Substitutions in a minibinder against a Rhodobiaceae NIPSNAP domain protein

Target, a NIPSNAP domain-containing protein from a Rhodobiaceae bacterium: MVKYLLGFITIAFFGISNLNAAPLHSYYCFSTTQPQEVVASMDSWLTSEAAKGLPTVRLWSMALNGELPETHCVVFENTDEDGFESMLQIFSSTEGQEFLSNFGEITVDGLEGAGTPIVSYGDSDFSKNNALMLFNVSVRNPKAYVRLWSELMQSSNIAGSATLFADTFTGVDRRTHYIAIAGPSLAAVRTSVSEILESPEGREFLKKTVKVRKLISVNLMYHIKSWN

Starting binder, 92 residues: NKEKIKRIINKHKLKLLKLFRKNFKLLDKAHEEYEEKFDEIEEAGSPNADELEREAYEKYLKELDKLRKEYRRELKRLRKEFKEEMKEAKKE

Predicted structure:
């Protein structure tokens, strides 16, 4: 845990000019009225021989998204820029292009971008921890925020997992960072978040971060499927 | 013709990669400039540091918004070009 925390922090802070070496979670959000057809299309493509070599791919539904039109997001968990380029080559295949053509007939493009995980806690097995609260934040002082958020998580009982991302390129207005907190149910996540923020440490965190960041919005997402 | 379609696909892939790399570099530069400005204000220890930090932050967010809009516009243009080229190649 500490080993990965120190590695993430070092890469994130030092690696602004070296983002090529850091994990890059590219995301593509869209709306669809045919969610079962989306899953079937992705399953057929991502389990094919032509798709071998893609990073971990995860499909999420967006349950509570305010006025945003997107109903789903796909996340490609690339380990670096070379992985991203490899992904583009795989999608250039005949099979990949056929997938993209069919996918485009049942979806409407939405948000797309990329984020880098800075620090993570807990268990990211999303087959178990399938409910996720996404906290969209605008951070004025990233170094202070990463420190304060990390201290809070280290002193907290997390329902499943918690990850802080630096959002490197986004369509989400004013967002610079986001936090993904996952657990086995919506109730478990909401209870965990409420208990953390109402604790003495949580109240101190909220007080210390008043000038450090601004919460933009919170989304509720559910894991549908992952492919490795 | 299958060779023409393959060339269109490869051309589109290269254009997307170039666009992504360009926007990634611009975003990285904007972030570095903001961090440098933030550190300058903190080192100076000015009594109006909070106001100066707020101003630098709003300028940074405006730059990010500009970069987002340019990327989305260019991406939309490239996708439209690709669809048109593929449609024409399939008619031949």
């Amino acid at each position: 845990m500490v080993k990965y925390l120190l590695g993430f922090i070092t890469i994130a802070f030092f690696g602004i000019s070296n983002l090529n070496a850091a994990p890059l979670h590219s995301y593509y959000c869209f709306s669809t009225t045919q969610p079962q057809e989306v899953v079937a299309s992705m399953d057929s493509w991502l389990t094919s021989e032509a798709a071998k070599g893609l990073p971990t791919v995860r499909l999420w539904s967006m349950a509570l998204n305010g006025e945003l039109p997107e109903t789903h997001c796909v996340v490609f968990e690339n380990t670096d820029e070379d992985g991203f380029e490899s992904m583009l080559q795989i999608f250039s295949s005949t099979e990949g292009q056929e997938f993209l053509s069919n996918f485009g007939e049942i979806t409407v493009d939405g948000l797309e971008g990329a984020g880098t995980p800075i620090v993570s806690y807990g268990d990211s097995d999303f087959s178990k921890n399938n409910a996720l609260m996404l906290f969209n934040v605008s951070v004025r002082n990233p170094k202070a925020y990463v420190r304060l958020w990390s201290e809070l998580m280290q002193s907290s009982n997390i329902a499943g997992s918690a990850t802080l991302f630096a959002d490197t390129f986004t369509g989400v207005d004013r967002r610079t960072h986001y936090i993904a907190i996952a657990g086995p149910s919506l109730a478990a996540v909401r209870t965990s978040v409420s208990e953390i923020l109402e604790s003495p440490e949580g109240r101190e965190f909220l007080k210390k971060t008043v000038k450090v960041r601004k919460l933009i919005s919170v989304n509720l997402m559910y894991h549908i499927k992952s492919w490795n | 013709n299958k060779e023409k379609i393959k060339r269109i696909i490869n051309k589109h892939k290269l254009k997307l990669l170039k666009l992504f790399r360009k926007n990634f570099k611009l975003l990285d530069k904007a972030h570095e400039e903001y961090e440098e400005k933030f550190d300058e204000i903190e080192e100076a220890g000015s009594p109006n540091a909070d106001e100066l930090e707020r101003e630098a932050y709003e300028k940074y967010l405006k730059e990010l918004d500009k970069l987002r809009k340019e990327y989305r516009r260019e991406l939309k243009r490239l996708r439209k070009e690709f669809k048109e080229e593929m449609k024409e190649a399939k008619k031949e």

The binder lay across the target as two helices. Helix 1 ran from a helical patch of the target (F84, E85, L88, S92) past the loop residue F169 to N141. Helix 2 met target residues S138 to R140, the T170 to R174 loop and E112. All structures and outcomes here came from computer prediction, and none was measured in an assay. Substitutions refer to the binder, and each design was made from and compared with the current lead, initially the starting binder.

The first design was F38Y/E58K/L64I/L75K. On helix 1, F38 had rested against target N141. On helix 2, E58 had formed a salt bridge with target R174, L64 had grazed T176, and L75 had lain against E112. Scored against the target, the variant showed a large loss in predicted affinity. It could not be placed reliably. Putting lysine opposite R174 probably turned attraction into repulsion, but the four effects could not be separated.

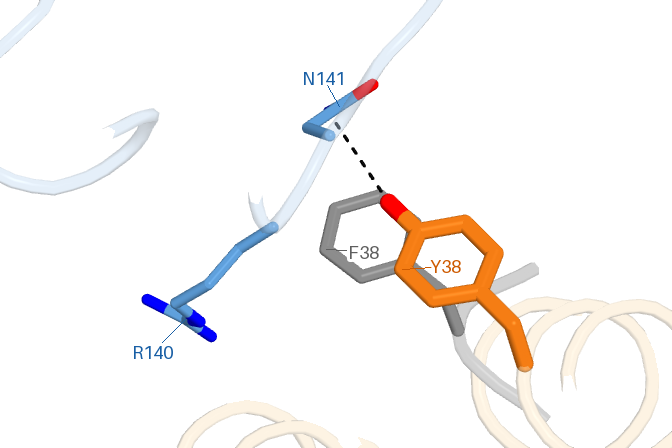
F38Y near target R140 and N141, with the old side chain gray, the new one orange and target residues blue. Dashes in these pictures mark polar contacts in a single prediction; the text follows the consensus of the predictions, so the two can differ.

L75Y changed only the leucine that lay against target E112. It was likely a major setback, and no dependable binding mode emerged. The bulkier, more rigid tyrosine may not have fitted the space leucine occupied.

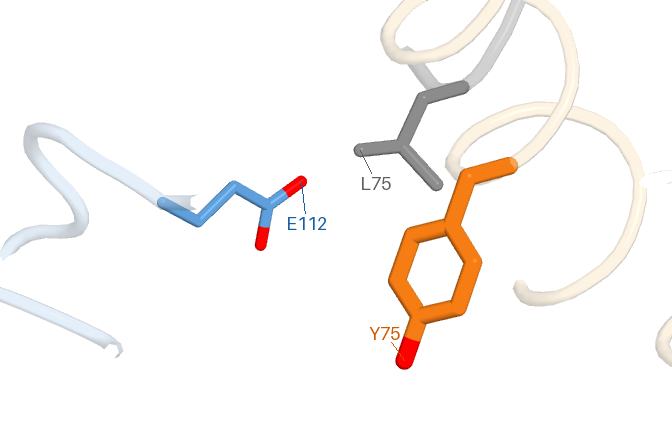
L75Y beside target E112.

F24Y added a hydroxyl to a helix 1 ring that touched target L19. Its predicted effect was to weaken binding. The binder's placement became uncertain, but one plausible cost was burying a polar group in greasy surroundings without a hydrogen-bond partner.

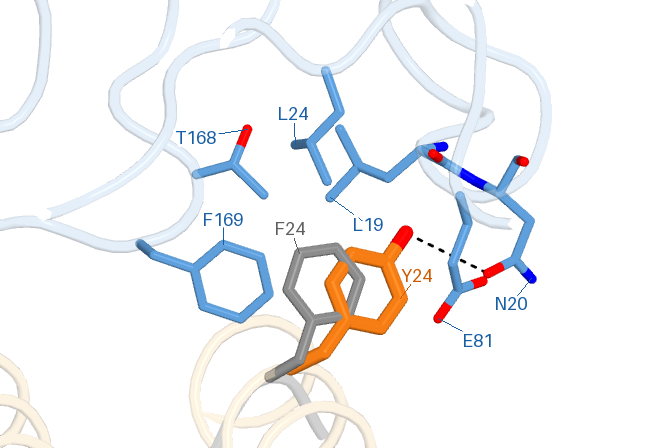
F24Y among target L19, L24 and F169.

R68M replaced a helix 2 arginine that leaned on target T170 and hydrogen-bonded to the backbone of T170 and R175. The variant registered a large loss in computed affinity, with no trustworthy pose. Methionine keeps much of arginine's length but cannot donate side-chain hydrogen bonds, so the hold on this loop probably depended on the polar tip.

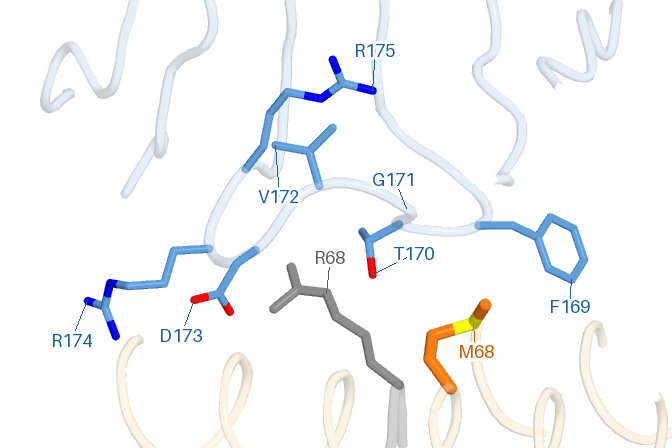
R68M and target residues F169 to R175.

F38D put an aspartate in place of the ring resting on target N141. This was likely a severe setback, and the complex was not modelled with confidence. A short, charged side chain presumably could not supply the broad packing surface of phenylalanine.

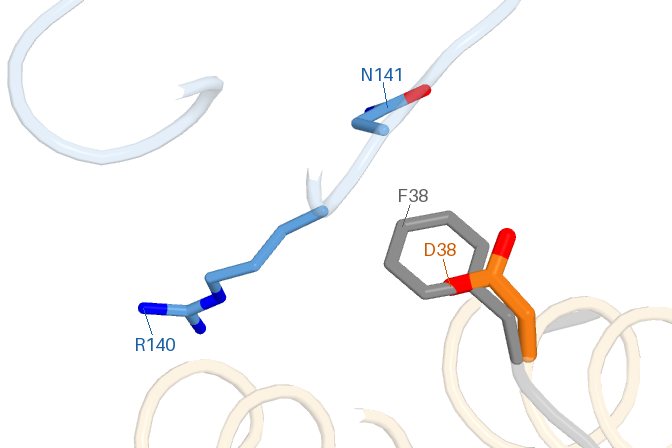
F38D laid onto the earlier design's pose, near target R140 and N141.

R79H altered the helix 2 arginine that formed a salt bridge with target E112. Its expected effect was to weaken binding greatly. No reliable pose was found. Histidine is shorter and mostly uncharged at neutral pH, so it probably could not maintain the bridge.

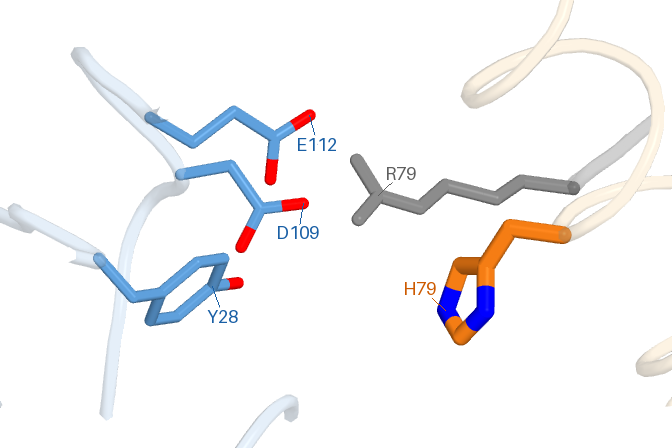
R79H with target Y28, D109 and E112.

R54Q replaced a helix 2 arginine that sat close to another positive charge, target R140. Against the target, it gave a large gain in predicted affinity. Q54 hydrogen-bonded to R140, while binder F20 picked up target L88 and binder F24 lost L19. Exchanging a repulsion for a neutral hydrogen-bond partner was the likely reason. This design became the current lead.

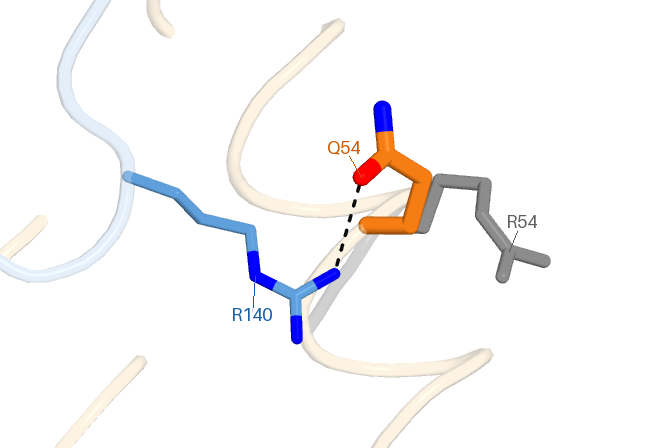
R54Q beside target R140.

Y57F removed the hydroxyl from a helix 2 tyrosine that lay over target S138, V139 and R140 and hydrogen-bonded to S138 and the V139 backbone. It was likely a large improvement. The pose shifted, and F57 kept the ring's packing partners while adding target T176. Binder N23 gained contact with target F169, and binder K13 stopped packing against Q89. The hydrogen bonds may have been worth less than the cost of stripping water from the hydroxyl, or may have held the ring in a poorer position. Y57F joined R54Q in the current lead.

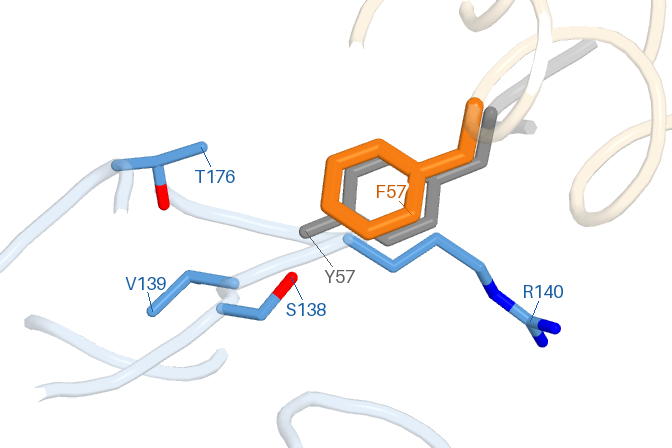
Y57F with target S138, V139, R140 and T176.

F20L/Y34I/D50H/E53P involved both helices. F20 had touched target F84, Y34 had hydrogen-bonded to the backbone of target R140, and D50 and E53 had each formed a salt bridge with R140, with D50 also meeting target K211. The modelled effect was to weaken binding sharply, leaving no credible pose. Removing two acidic partners of R140 and putting proline in a helix were both plausible causes, though neither was tested alone.

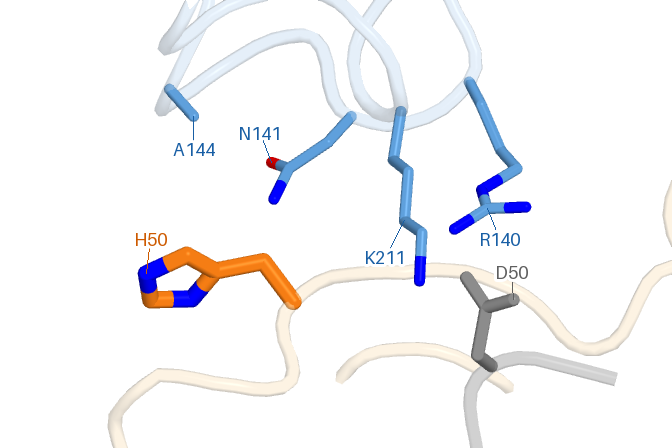
D50H laid onto the earlier design's pose, near target R140, N141 and K211.

R21I replaced the helix 1 arginine that bridged to target E81 and E85. The variant showed a steep loss in predicted affinity. The binder shifted, leaving I21 just brushing target I11. Binder I9 lost target Q97, and binder K13 lost L88 and Q89. The salt bridges had probably held this part of helix 1 on the helical patch.

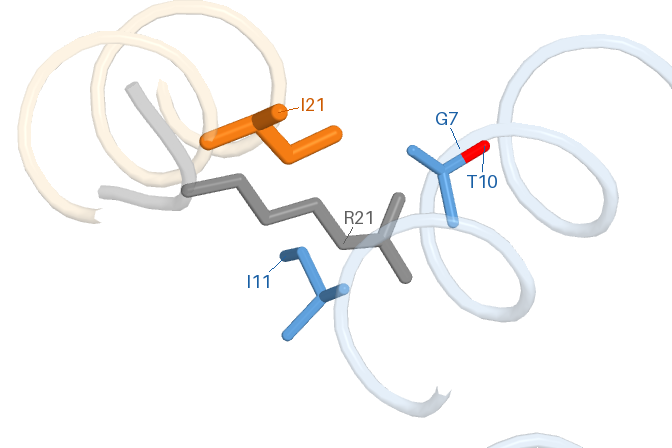
R21I near target G7, T10 and I11, with the old binder laid onto the new pose.

In L14Q/F20Y/N23K/R72Q, the old L14 had lacked a consistent target partner, F20 had touched target F84, N23 had touched F169, and R72 on helix 2 had hydrogen-bonded to the G110 backbone. The set was likely an improvement. Y20 reached both F84 and F169, and K23 kept F169 while hydrogen-bonding to the backbone of target T170. Q14 still had no steady partner, Q72 only skimmed target G110 and E112, and binder R68 gained packing against V172. The added contacts at positions 20 and 23 could explain the gain, but no substitution was isolated. All four were carried into the current lead.

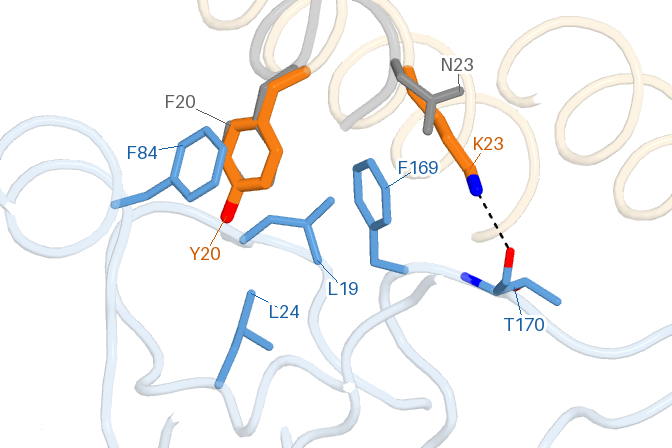
F20Y and N23K with target L19, L24, F84, F169 and T170.

Y20R exchanged the ring touching target F84 and F169 for an arginine. Its computed effect was to weaken binding severely, and no pose could be assigned with confidence. A flexible, charged side chain probably suited this nonpolar site much less than phenylalanine or tyrosine had.

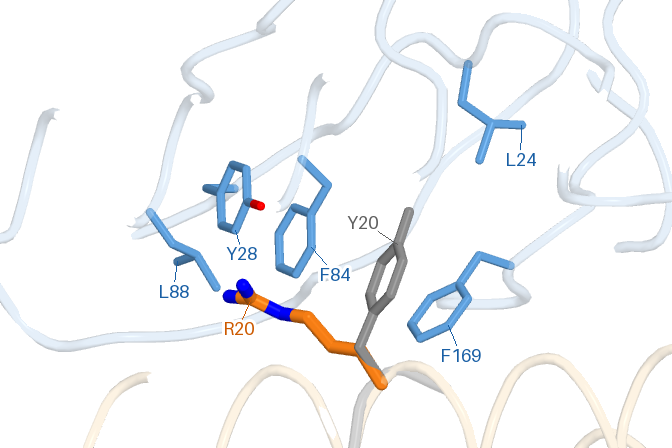
Y20R laid onto the earlier design's pose, among target L24, F84, L88 and F169.

Y20H/F24L/Y71K/F82L changed four aromatic residues. Y20, F24 and Y71 had all contacted target F169, with Y20 also on F84 and F24 on L19 and L24, while F82 had only grazed Q97. Scored against the target, the variant had a large loss in expected affinity. Its binding mode was unresolved. Dismantling the cluster around F169 was a reasonable explanation, although the share of each substitution was unknown.

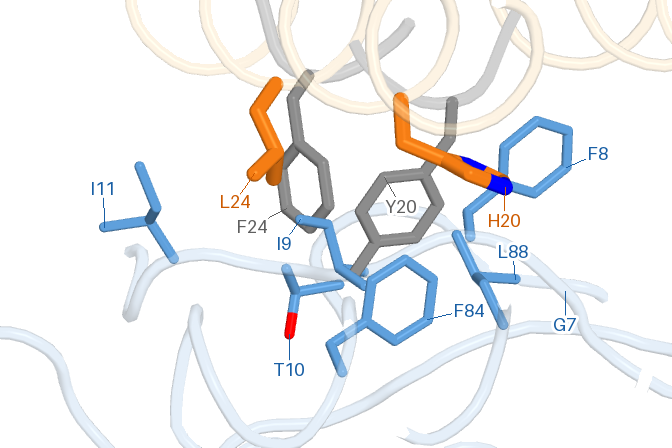
Y20H and F24L with target G7 to I11, F84 and L88.

K13Y replaced a helix 1 lysine that lay against target L88 and hydrogen-bonded to Q89. It was likely a wash. Y13 covered target L88, Q89 and S92, and binder F82 settled against Q97, but binder L16 and L17 lost L88, and L17 also lost F84. The new packing seemed to offset what was lost, and the current lead kept K13.

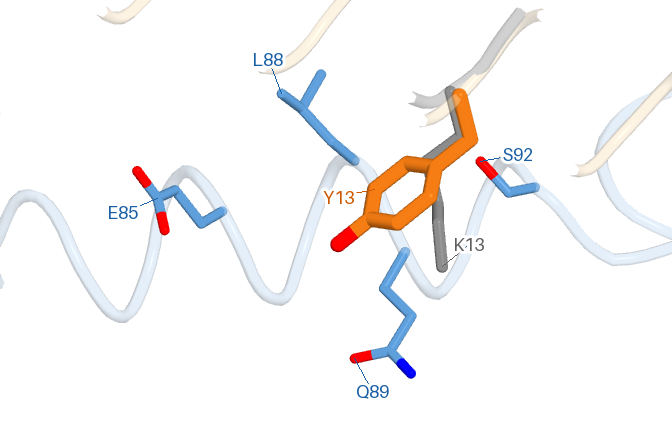
K13Y with target E85, L88, Q89 and S92.

L27F/H31F/F57Y/Q72R combined two new phenylalanines on helix 1 with two reversions on helix 2. L27 had rested on target F169, and F57 on S138, V139, R140 and T176. H31 had lightly met target I16 and T168, as Q72 had G110 and E112. The predicted effect was to weaken binding greatly. F27 still met F169, F31 had no stable contact, and R72 only brushed target L111. Y57 recovered its hydrogen bonds but lost T176. Elsewhere, binder K13 gained packing on target Q89, but binder L16, L17 and K23 lost their contacts with L88, F84 and the T170 backbone, respectively. The earlier Y57F result suggested that restoring tyrosine contributed, though the other substitutions may have too.

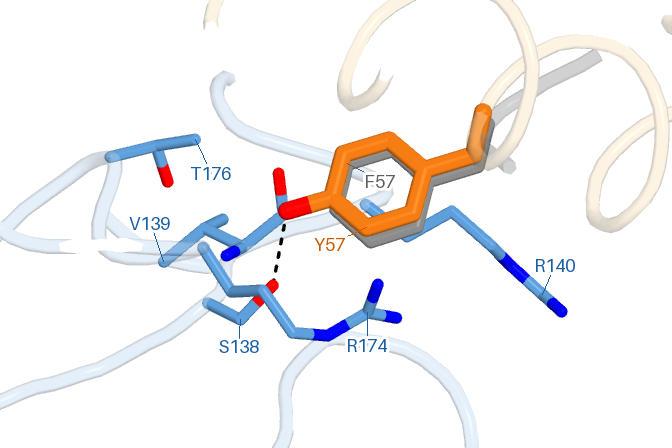
F57Y with target S138, V139, R140, R174 and T176.

The best design overall carried L14Q/F20Y/N23K/R54Q/Y57F/R72Q. It was predicted to bind far better than the start, and its interface was modelled with confidence.

Final sequence: NKEKIKRIINKHKQKLLKLYRKKFKLLDKAHEEYEEKFDEIEEAGSPNADELEQEAFEKYLKELDKLRKEYQRELKRLRKEFKEEMKEAKKE

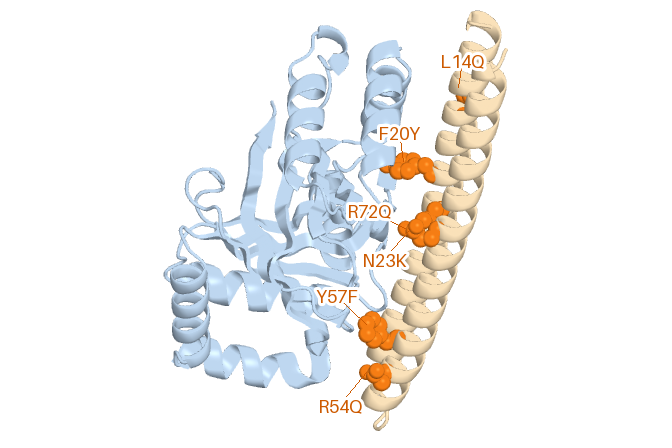
The whole final complex, with the target pale blue, the binder pale orange and side chains that differ from the start as orange spheres.

The predictions favored acidic or neutral polar partners around target R140, supplied by binder D50, E53 and Q54, and phenylalanine over tyrosine at binder position 57. R54Q and Y57F were the only gains traced to single substitutions. Around target F169 and F84, they favored a largely aromatic cluster of binder Y20, F24, L27 and Y71, with K23 reaching the adjacent backbone, though much of that evidence came from combined substitutions. They also favored keeping binder F38, L75 and three arginines: R21 for target E81 and E85, R68 for the T170 to D173 stretch, and R79 for D109 and E112. Position 13 accepted either lysine or tyrosine. The binder changes they disfavored were arginine at 54 or 20, a hydroxyl on the ring at 24 or 57, aspartate at 38, tyrosine at 75, and uncharged replacements for those three arginines.